Changes to a minibinder against the molybdopterin synthase catalytic subunit

The target is the molybdopterin synthase catalytic subunit from Spiribacter.

Target sequence: MTERVDAAAIDLDQLFDDTASADAGAVVVFGGTVRRHHAGQSVTDIEYSAYAPLAERALATVESEALSRFDIISCAIRHRTGRLAVGELSVVVVVRAAHRAEAFDAARFAIDRLKATAPVWKRETYADGSQVYQQGETLPGAGESVE

Starting binder: GRPRLNAAINAVFERVARRDEIISARIFIRRVRDDDELHVRLVLRVRDSDGRERYRTVVFRVRERDQ

This is the structural model for those sequences.
């Protein structure tokens, strides 16, 4: 039982070992990495934050949705929190399936779904020292009123 | 300790969670010019004790201090 949302670096080798299956003919891995450039600015680091109780459940839900919608063997998602340097993995999706088509489809579904539903936000720091907060969607929400 | 932003967001989640089950959330953060003030909008999908699902929107401002 490994926590899906964690400050520790994502261990790809462990994920491969934990998801291994003799019935799998395909594995698809998606990795989100910290990019050097964003919007013409040089990024020096990113800090990811989450409301952990909900983020953990959200990722588990995406894994379950992938299993129910696609003919796959497993879907494992890990998201890192804390301060990350350029090139580090922030999120990983590992899908195993008998055949490649379902593995690709499920991996695409999982990453798109988790970016839409997981309560994760990030702060990007640029070379000039400026900082910007960002999250997965740029669309307006259900208004700006207080409940 | 945690940044003031993270503490404020977590406090809102905990307050809502005491009354309703939180199903999903979207978080929008932008910097308000000139003084490290952040505008935060949380859009929560919740289920109440009757099983009804609805959206709650919480908007607040918080100063980011240090870090």
């Amino acid at each position: 039982m490994t926590e899906r949302v964690d400050a520790a670096a994502i261990d790809l080798d462990q994920l491969f070992d934990d998801t291994a299956s003799a019935d799998a003919g395909a594995v698809v891995v998606f990795g989100g990495t910290v990019r050097r450039h964003h919007a013409g600015q040089s990024v020096t680091d990113i800090e990811y934050s989450a409301y952990a109780p909900l983020a953990e459940r959200a990722l588990a839900t995406v894994e379950s949705e992938a299993l129910s919608r696609f003919d796959i063997i497993s879907c494992a998602i890990r998201h890192r929190t804390g301060r990350l340097a350029v090139g580090e993995l922030s999120v990983v999706v590992v899908v195993r399936a008998a055949h490649r088509a379902e593995a690709f489809d499920a991996a695409r579904f999982a990453i798109d779904r988790l970016k839409a539903t997981a309560p994760v936000w990030k702060r990007e720091t640029y070379a000039d020292g400026s900082q910007v907060y960002q999250q997965g969607e740029t669309l307006p929400g259900a208004g700006e009123s207080v409940e | 300790g945690r940044p003031r932003l993270n503490a404020a967001i977590n406090a809102v989640f905990e307050r809502v969670a005491r009354r309703d089950e939180i199903i999903s959330a979207r978080i929008f953060i932008r910097r308000v010019r000139d003084d490290d003030e952040l505008h935060v909008r949380l859009v929560l999908r919740v289920r109440d004790s009757d099983g009804r699902e609805r959206y709650r929107t919480v908007v607040f401002r918080v100063r980011e201090r240090d870090q």

Every structure and binding effect described here is computed rather than measured.

Mutant 1. I22L, in the binder's first strand, is predicted to improve binding and is carried forward. Both isoleucine and leucine rest against target L54, with a backbone hydrogen bond to target R57. Leucine branches farther from the backbone and may fit better. Elsewhere, binder R2 gains a salt bridge to target E47, though it also approaches the like-charged target R123.

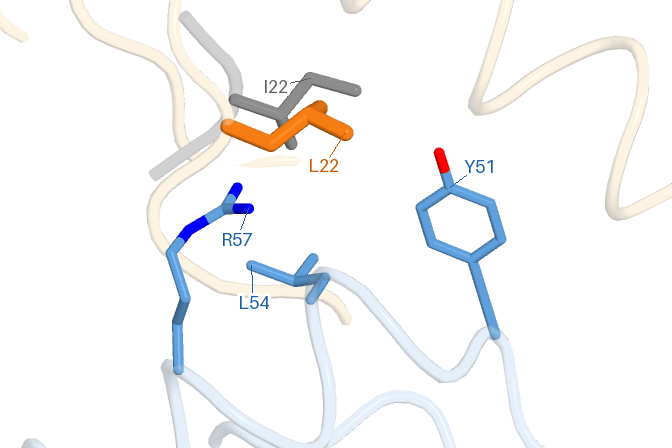
I22L with target Y51, L54 and R57, showing the old side chain in gray, the new in orange and target residues in blue. The close-ups each come from a single predicted structure, whose polar contacts are dashed; the text counts only contacts that most of the models share.

Mutant 2. With L22I/E64R, computed binding goes down sharply. Position 22 keeps its contacts but returns to the less favored isoleucine. Binder E64, in a loop, hydrogen-bonds to target Y133, whereas arginine only grazes target Q131 and Y133 and may be repelled by target R123. The binder moves, and its A25 loses a backbone hydrogen bond to target T117. Both changes may contribute.

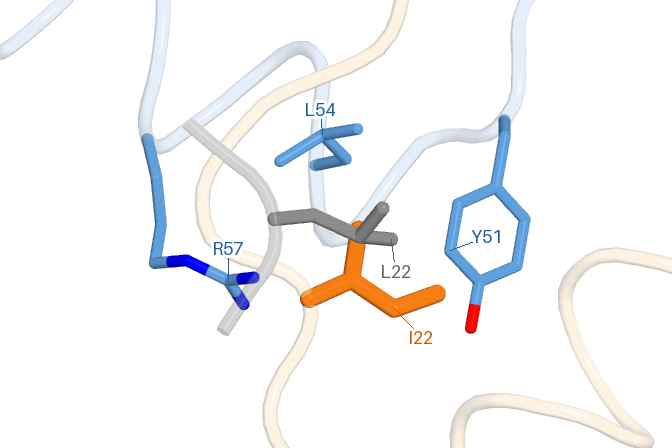
L22I with target Y51, L54 and R57.

Mutant 3. L22A is disfavored by the calculation. Alanine still meets target L54 and keeps the backbone bond to target R57, but its methyl group probably covers too little of that hydrophobic patch. Leucine stays.

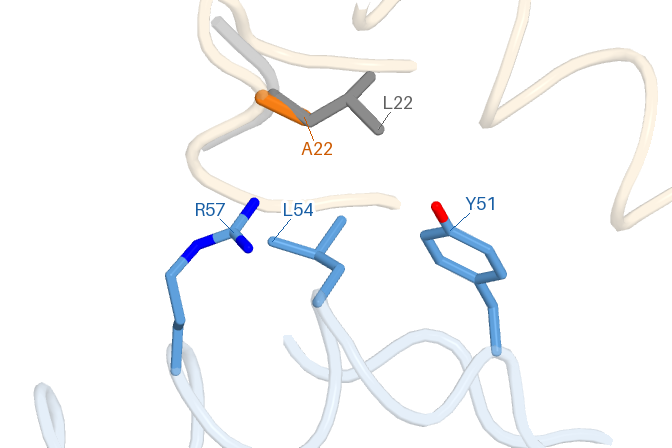
L22A with target Y51, L54 and R57.

Mutant 4. L5T/E14D, both in the binder's helix, is expected to enhance affinity and becomes the best design so far. Threonine gives up most of leucine's contact with target Y133. Aspartate, like the longer glutamate, lies against target Y51 and hydrogen-bonds to it. Binder L22, A25 and R31 gain contacts with target Y51, P119 and Q131, respectively, while others fade, including the salt bridge from binder R2. Neither change can be credited alone.

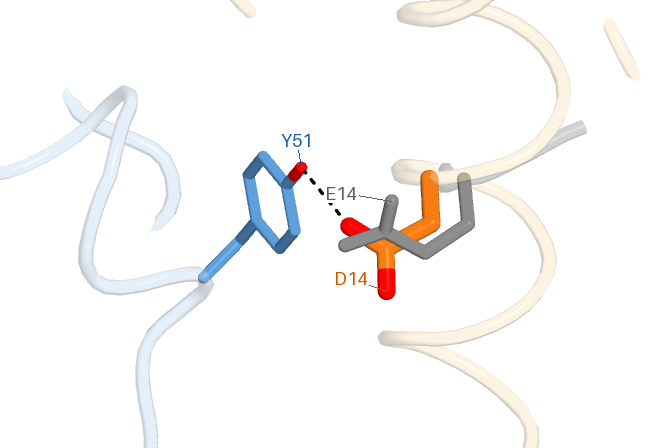
E14D with target Y51.

Mutant 5. F13Y scores far below the best design so far in the prediction. Either ring at this helix position sits against target Y51 and P119, so the contacts do not explain the drop. The added hydroxyl may be costly to bury there.

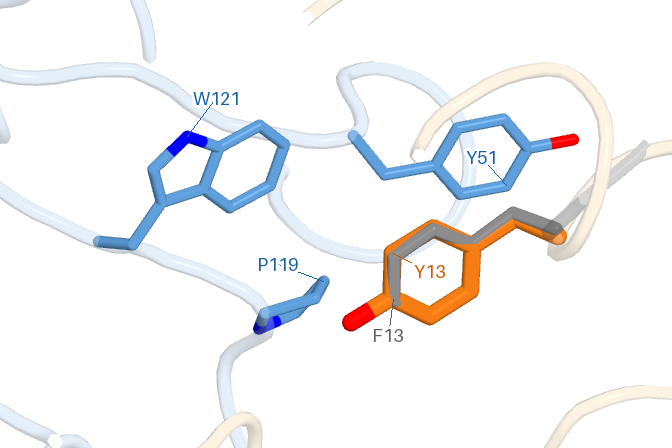
F13Y with target Y51, P119 and W121.

Mutant 6. F13L/R31E is predicted to impair binding severely. Leucine reaches target Y51 but no longer target P119. In the first strand, binder R31 hydrogen-bonds to the side chain and backbone of target Q131, which glutamate hardly reaches. The binder is displaced and loses its backbone bond to target T117. Either change could be responsible.

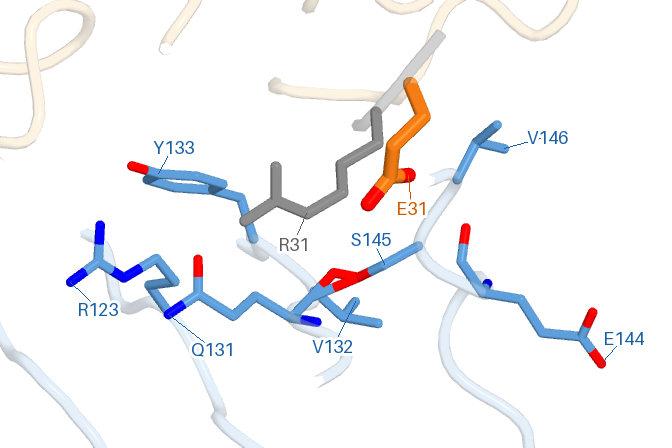
R31E with target R123, Q131, V132 and Y133.

Mutant 7. The calculation strongly disfavors A17M/R26Y. Beforehand, binder A17 in the helix just brushes target Y51, and binder R26 in the first strand leans on target A116. The mutant cannot be placed reliably, so its contacts are unknown. Added bulk at either site may crowd the interface.

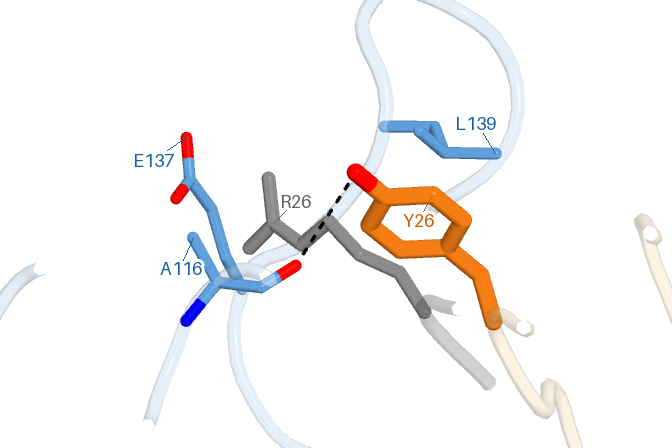
R26Y with target A116, E137 and L139.

Mutant 8. I9L lowers computed binding. Both isomers reach target W121 from the helix, but with leucine the binder settles differently. Some contacts appear, while binder N10 leaves target Y51 and binder I29 leaves target W121. Side-chain shape seems to matter beside this tryptophan, even at constant size.

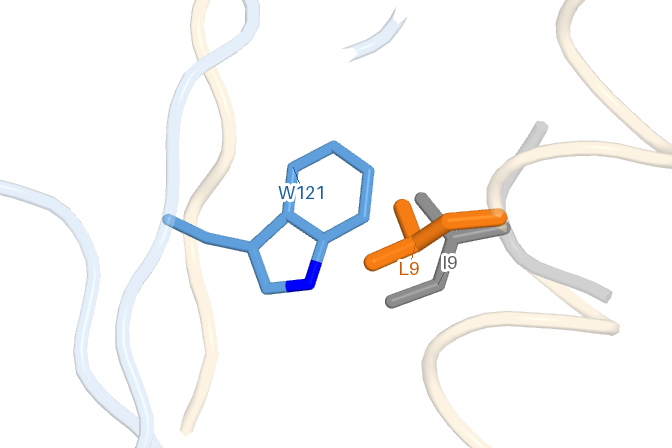
I9L with target W121.

Mutant 9. D14I is expected to reduce affinity greatly. Isoleucine cannot make aspartate's hydrogen bond to target Y51 and scarcely meets the ring. The binder changes position, and its N10 also loses that tyrosine. Since aspartate and glutamate both make the bond, the site probably needs a hydrogen-bond acceptor.

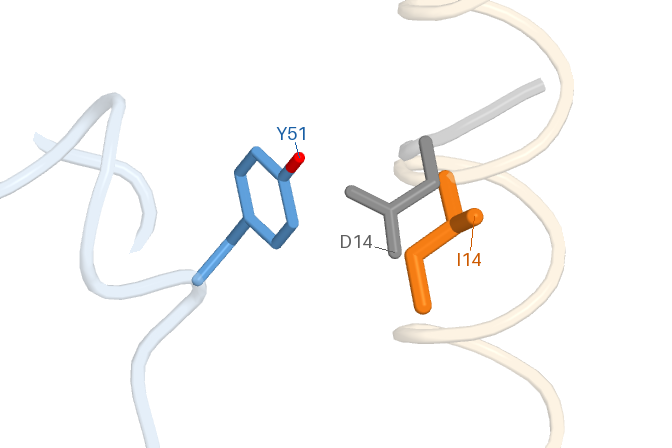
D14I with target Y51.

Mutant 10. Computed binding goes down with F28R, in the first strand. Phenylalanine lies against target G136, whereas arginine lies against target Q135. The binder moves, and its A25 parts from target P119. A flat, nonpolar ring may suit this surface better than a flexible, charged chain.

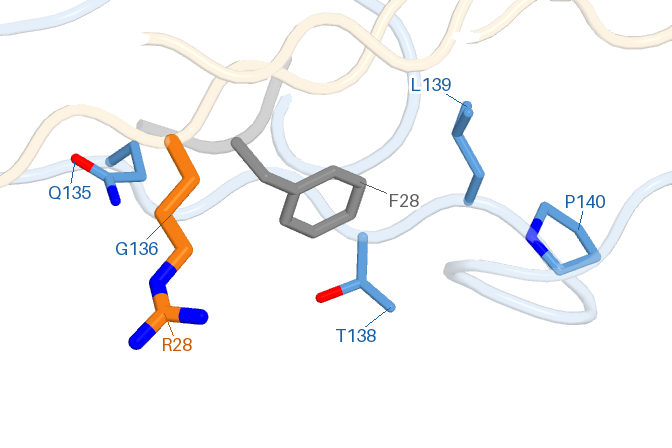
F28R with target Q135, G136, T138, L139 and P140.

Mutant 11. D14E/R26K is predicted to impair binding, although it preserves both charges. Glutamate keeps the hydrogen bond to target Y51. Lysine only skims target K115 and A116, where arginine rests firmly on A116, and binder A25 loses target P119. Looser packing may be the cause, but the changes are not tested separately.

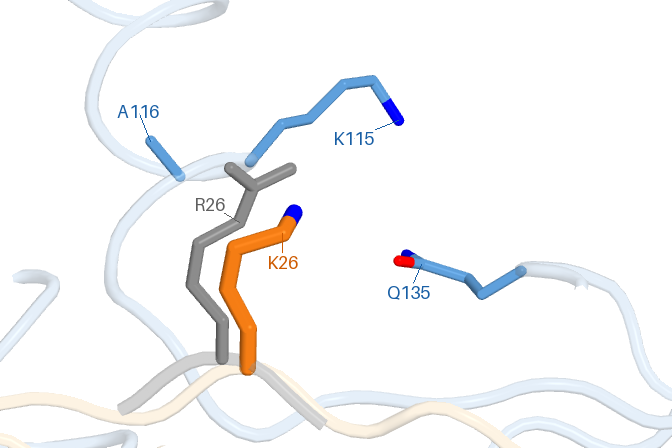
R26K with target K115, A116 and Q135.

Mutant 12. L38F/E64F is disfavored by the calculation. In the second strand, phenylalanine contacts target Y133 just as leucine does. At position 64, it gives up glutamate's salt bridge to target R123 and hydrogen bond to target Y133, finding no lasting partner. The binder also moves. The lost polar bonds are a plausible cause, though the larger side chain at 38 may contribute.

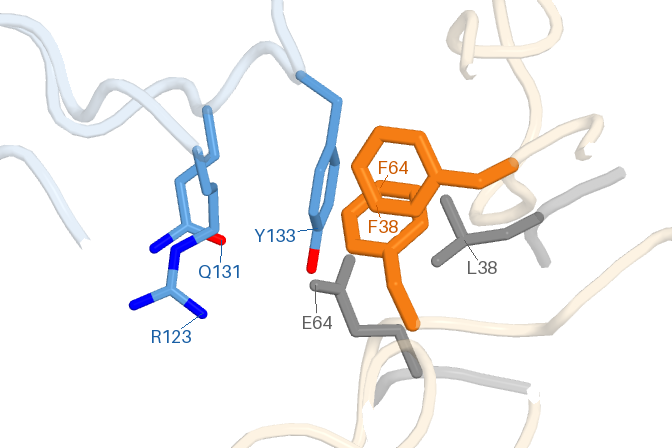
L38F/E64F with target R123, Q131 and Y133.

Mutant 13. I23L leaves computed binding about the same and is not kept. Both side chains at this strand position make only glancing contact with target L54, which probably explains why the swap matters less here than at neighboring position 22.

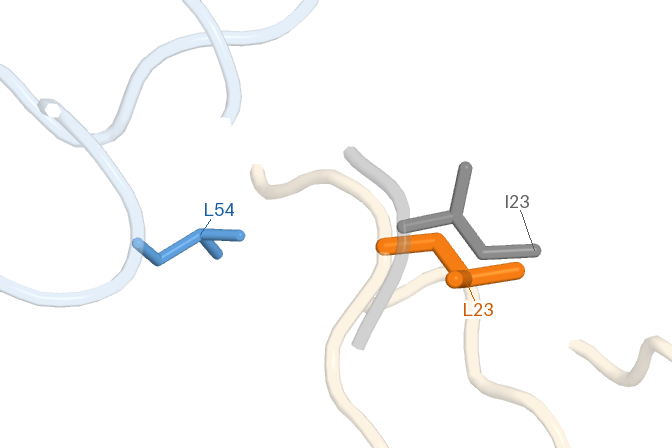
I23L with target L54.

Mutant 14. F13R is expected to cut affinity steeply. No dependable placement is found for the mutant. Arginine would bring a charge to the spot where phenylalanine covers target Y51 and P119. Together with the tyrosine and leucine variants, this suggests that the site prefers a wholly nonpolar ring.

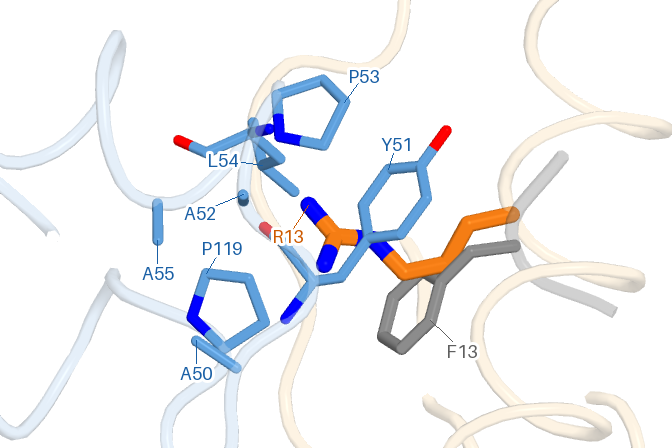
F13R laid onto the earlier design's pose, with target Y51, P119 and nearby residues.

Mutant 15. R2P/D66R is favored by the calculation and is carried forward. Neither original loop residue holds a stable contact with the target. Proline now nestles against target R123, while the new arginine lightly brushes target S130 and Q131. Binder G1 gains a backbone hydrogen bond to target S49, and binder E64 adds packing against target Y133. Proline may stiffen the terminus and remove a positive charge near target R123, but its effect is not isolated.

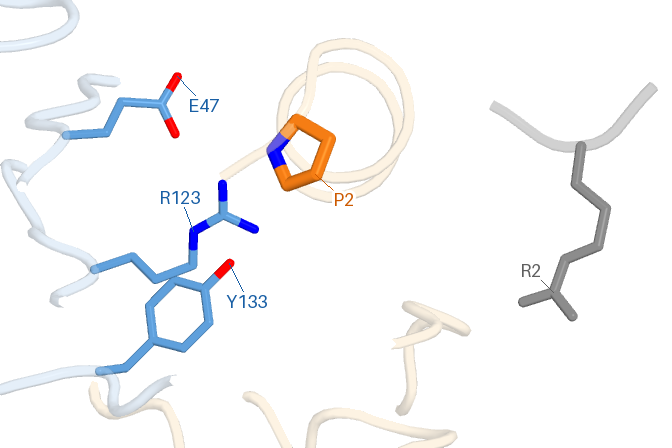
R2P with target E47, R123 and Y133, the old binder laid onto the new pose.

Mutant 16. N10F, in the helix, brings a large fall in computed binding. Asparagine contacts target Y51, and phenylalanine reaches target W121 as well. However, the binder is repositioned: its G1 loses backbone bonds to target E47 and S49, and its P2 leaves target R123. The bulky ring seems to gain local contact at the expense of the overall fit.

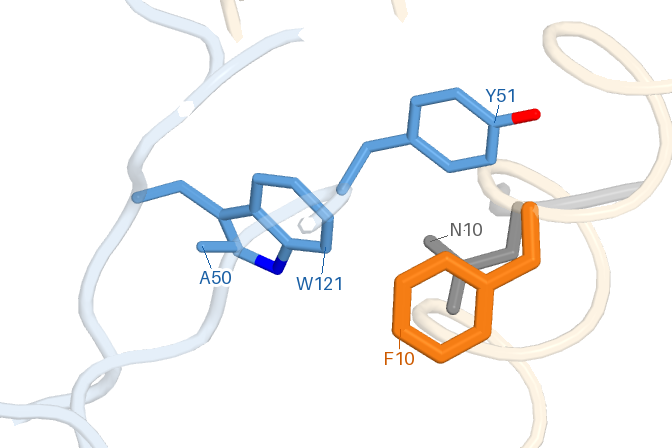
N10F with target A50, Y51 and W121, the old binder laid onto the new pose.

Mutant 17. In the prediction, N6Y/A25Q scores far below the best design so far. Binder N6, in the helix, hydrogen-bonds to target S49. Binder A25, in the first strand, sits against target P119 and bonds backbone to backbone with target T117. The mutant's placement is too uncertain to read contacts from, but either larger side chain might obstruct a close approach.

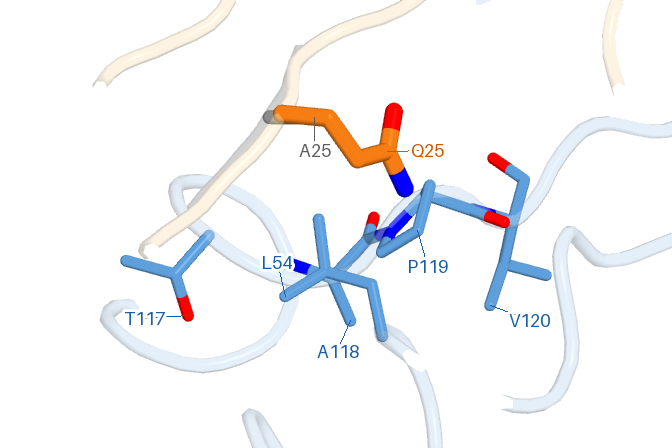
A25Q laid onto the earlier design's pose, with target L54, T117, A118, P119 and V120.

Mutant 18. I29L/E64G is predicted to weaken binding. Leucine in the first strand retains isoleucine's contacts with target W121 and Y133. Glycine abandons glutamate's bonds to target R123 and Y133, and binder G1 loses its bonds to target E47 and S49. Every replacement of binder E64 accompanies a predicted loss, although always alongside another change.

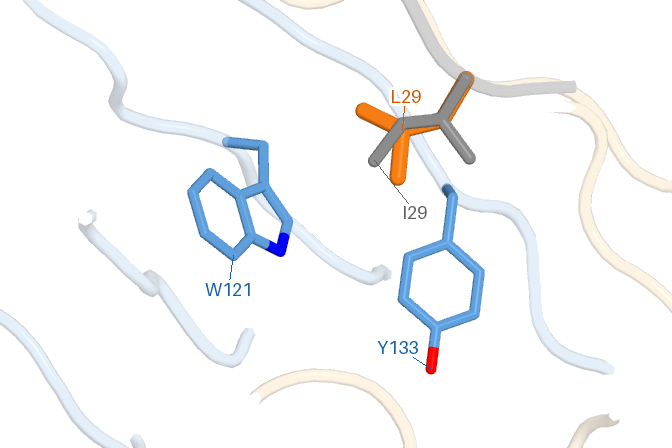
I29L with target W121 and Y133, the old binder laid onto the new pose.

The best design overall is mutant 15, carrying R2P/L5T/E14D/I22L/D66R. Its computed binding is far above that of the start, and its interface is modelled with confidence.

Final binder: GPPRTNAAINAVFDRVARRDELISARIFIRRVRDDDELHVRLVLRVRDSDGRERYRTVVFRVRERRQ

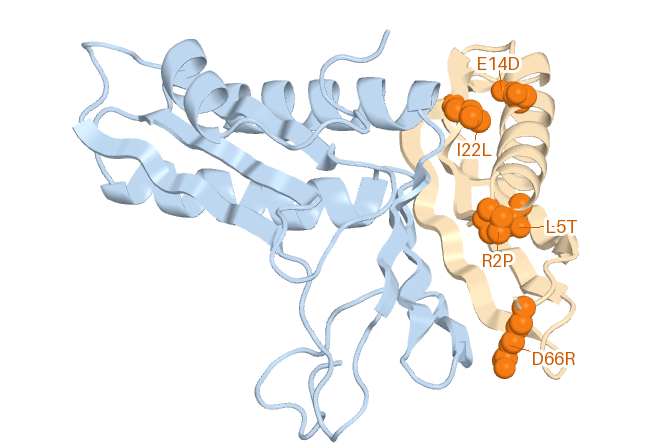
The whole final complex, with the target pale blue, the binder pale orange and side chains that differ from the start as orange spheres.

For this target, the predictions favor closely fitted nonpolar side chains: binder F13 against target Y51 and P119, binder I9 against target W121, and binder L22 against target L54. These preferences rest on single changes, as does that for phenylalanine at binder position 28. Binder I27, I29 and L38 complete the hydrophobic cover over target W121 and Y133.

Around this core, the predictions favor an acidic residue at binder position 14 for target Y51 and a modest side chain such as asparagine at 10. Paired changes more tentatively support binder E64 for target R123 and Y133, binder P2 beside target R123, and keeping binder N6, A25 and R26. The backbone bonds from binder G1, L22 and A25 appear worth preserving. Avoid polar or charged groups at binder position 13, bulk at 10, a small residue at 22 and loss of the acid at 14 or 64, and do not assume that leucine and isoleucine are interchangeable in the core.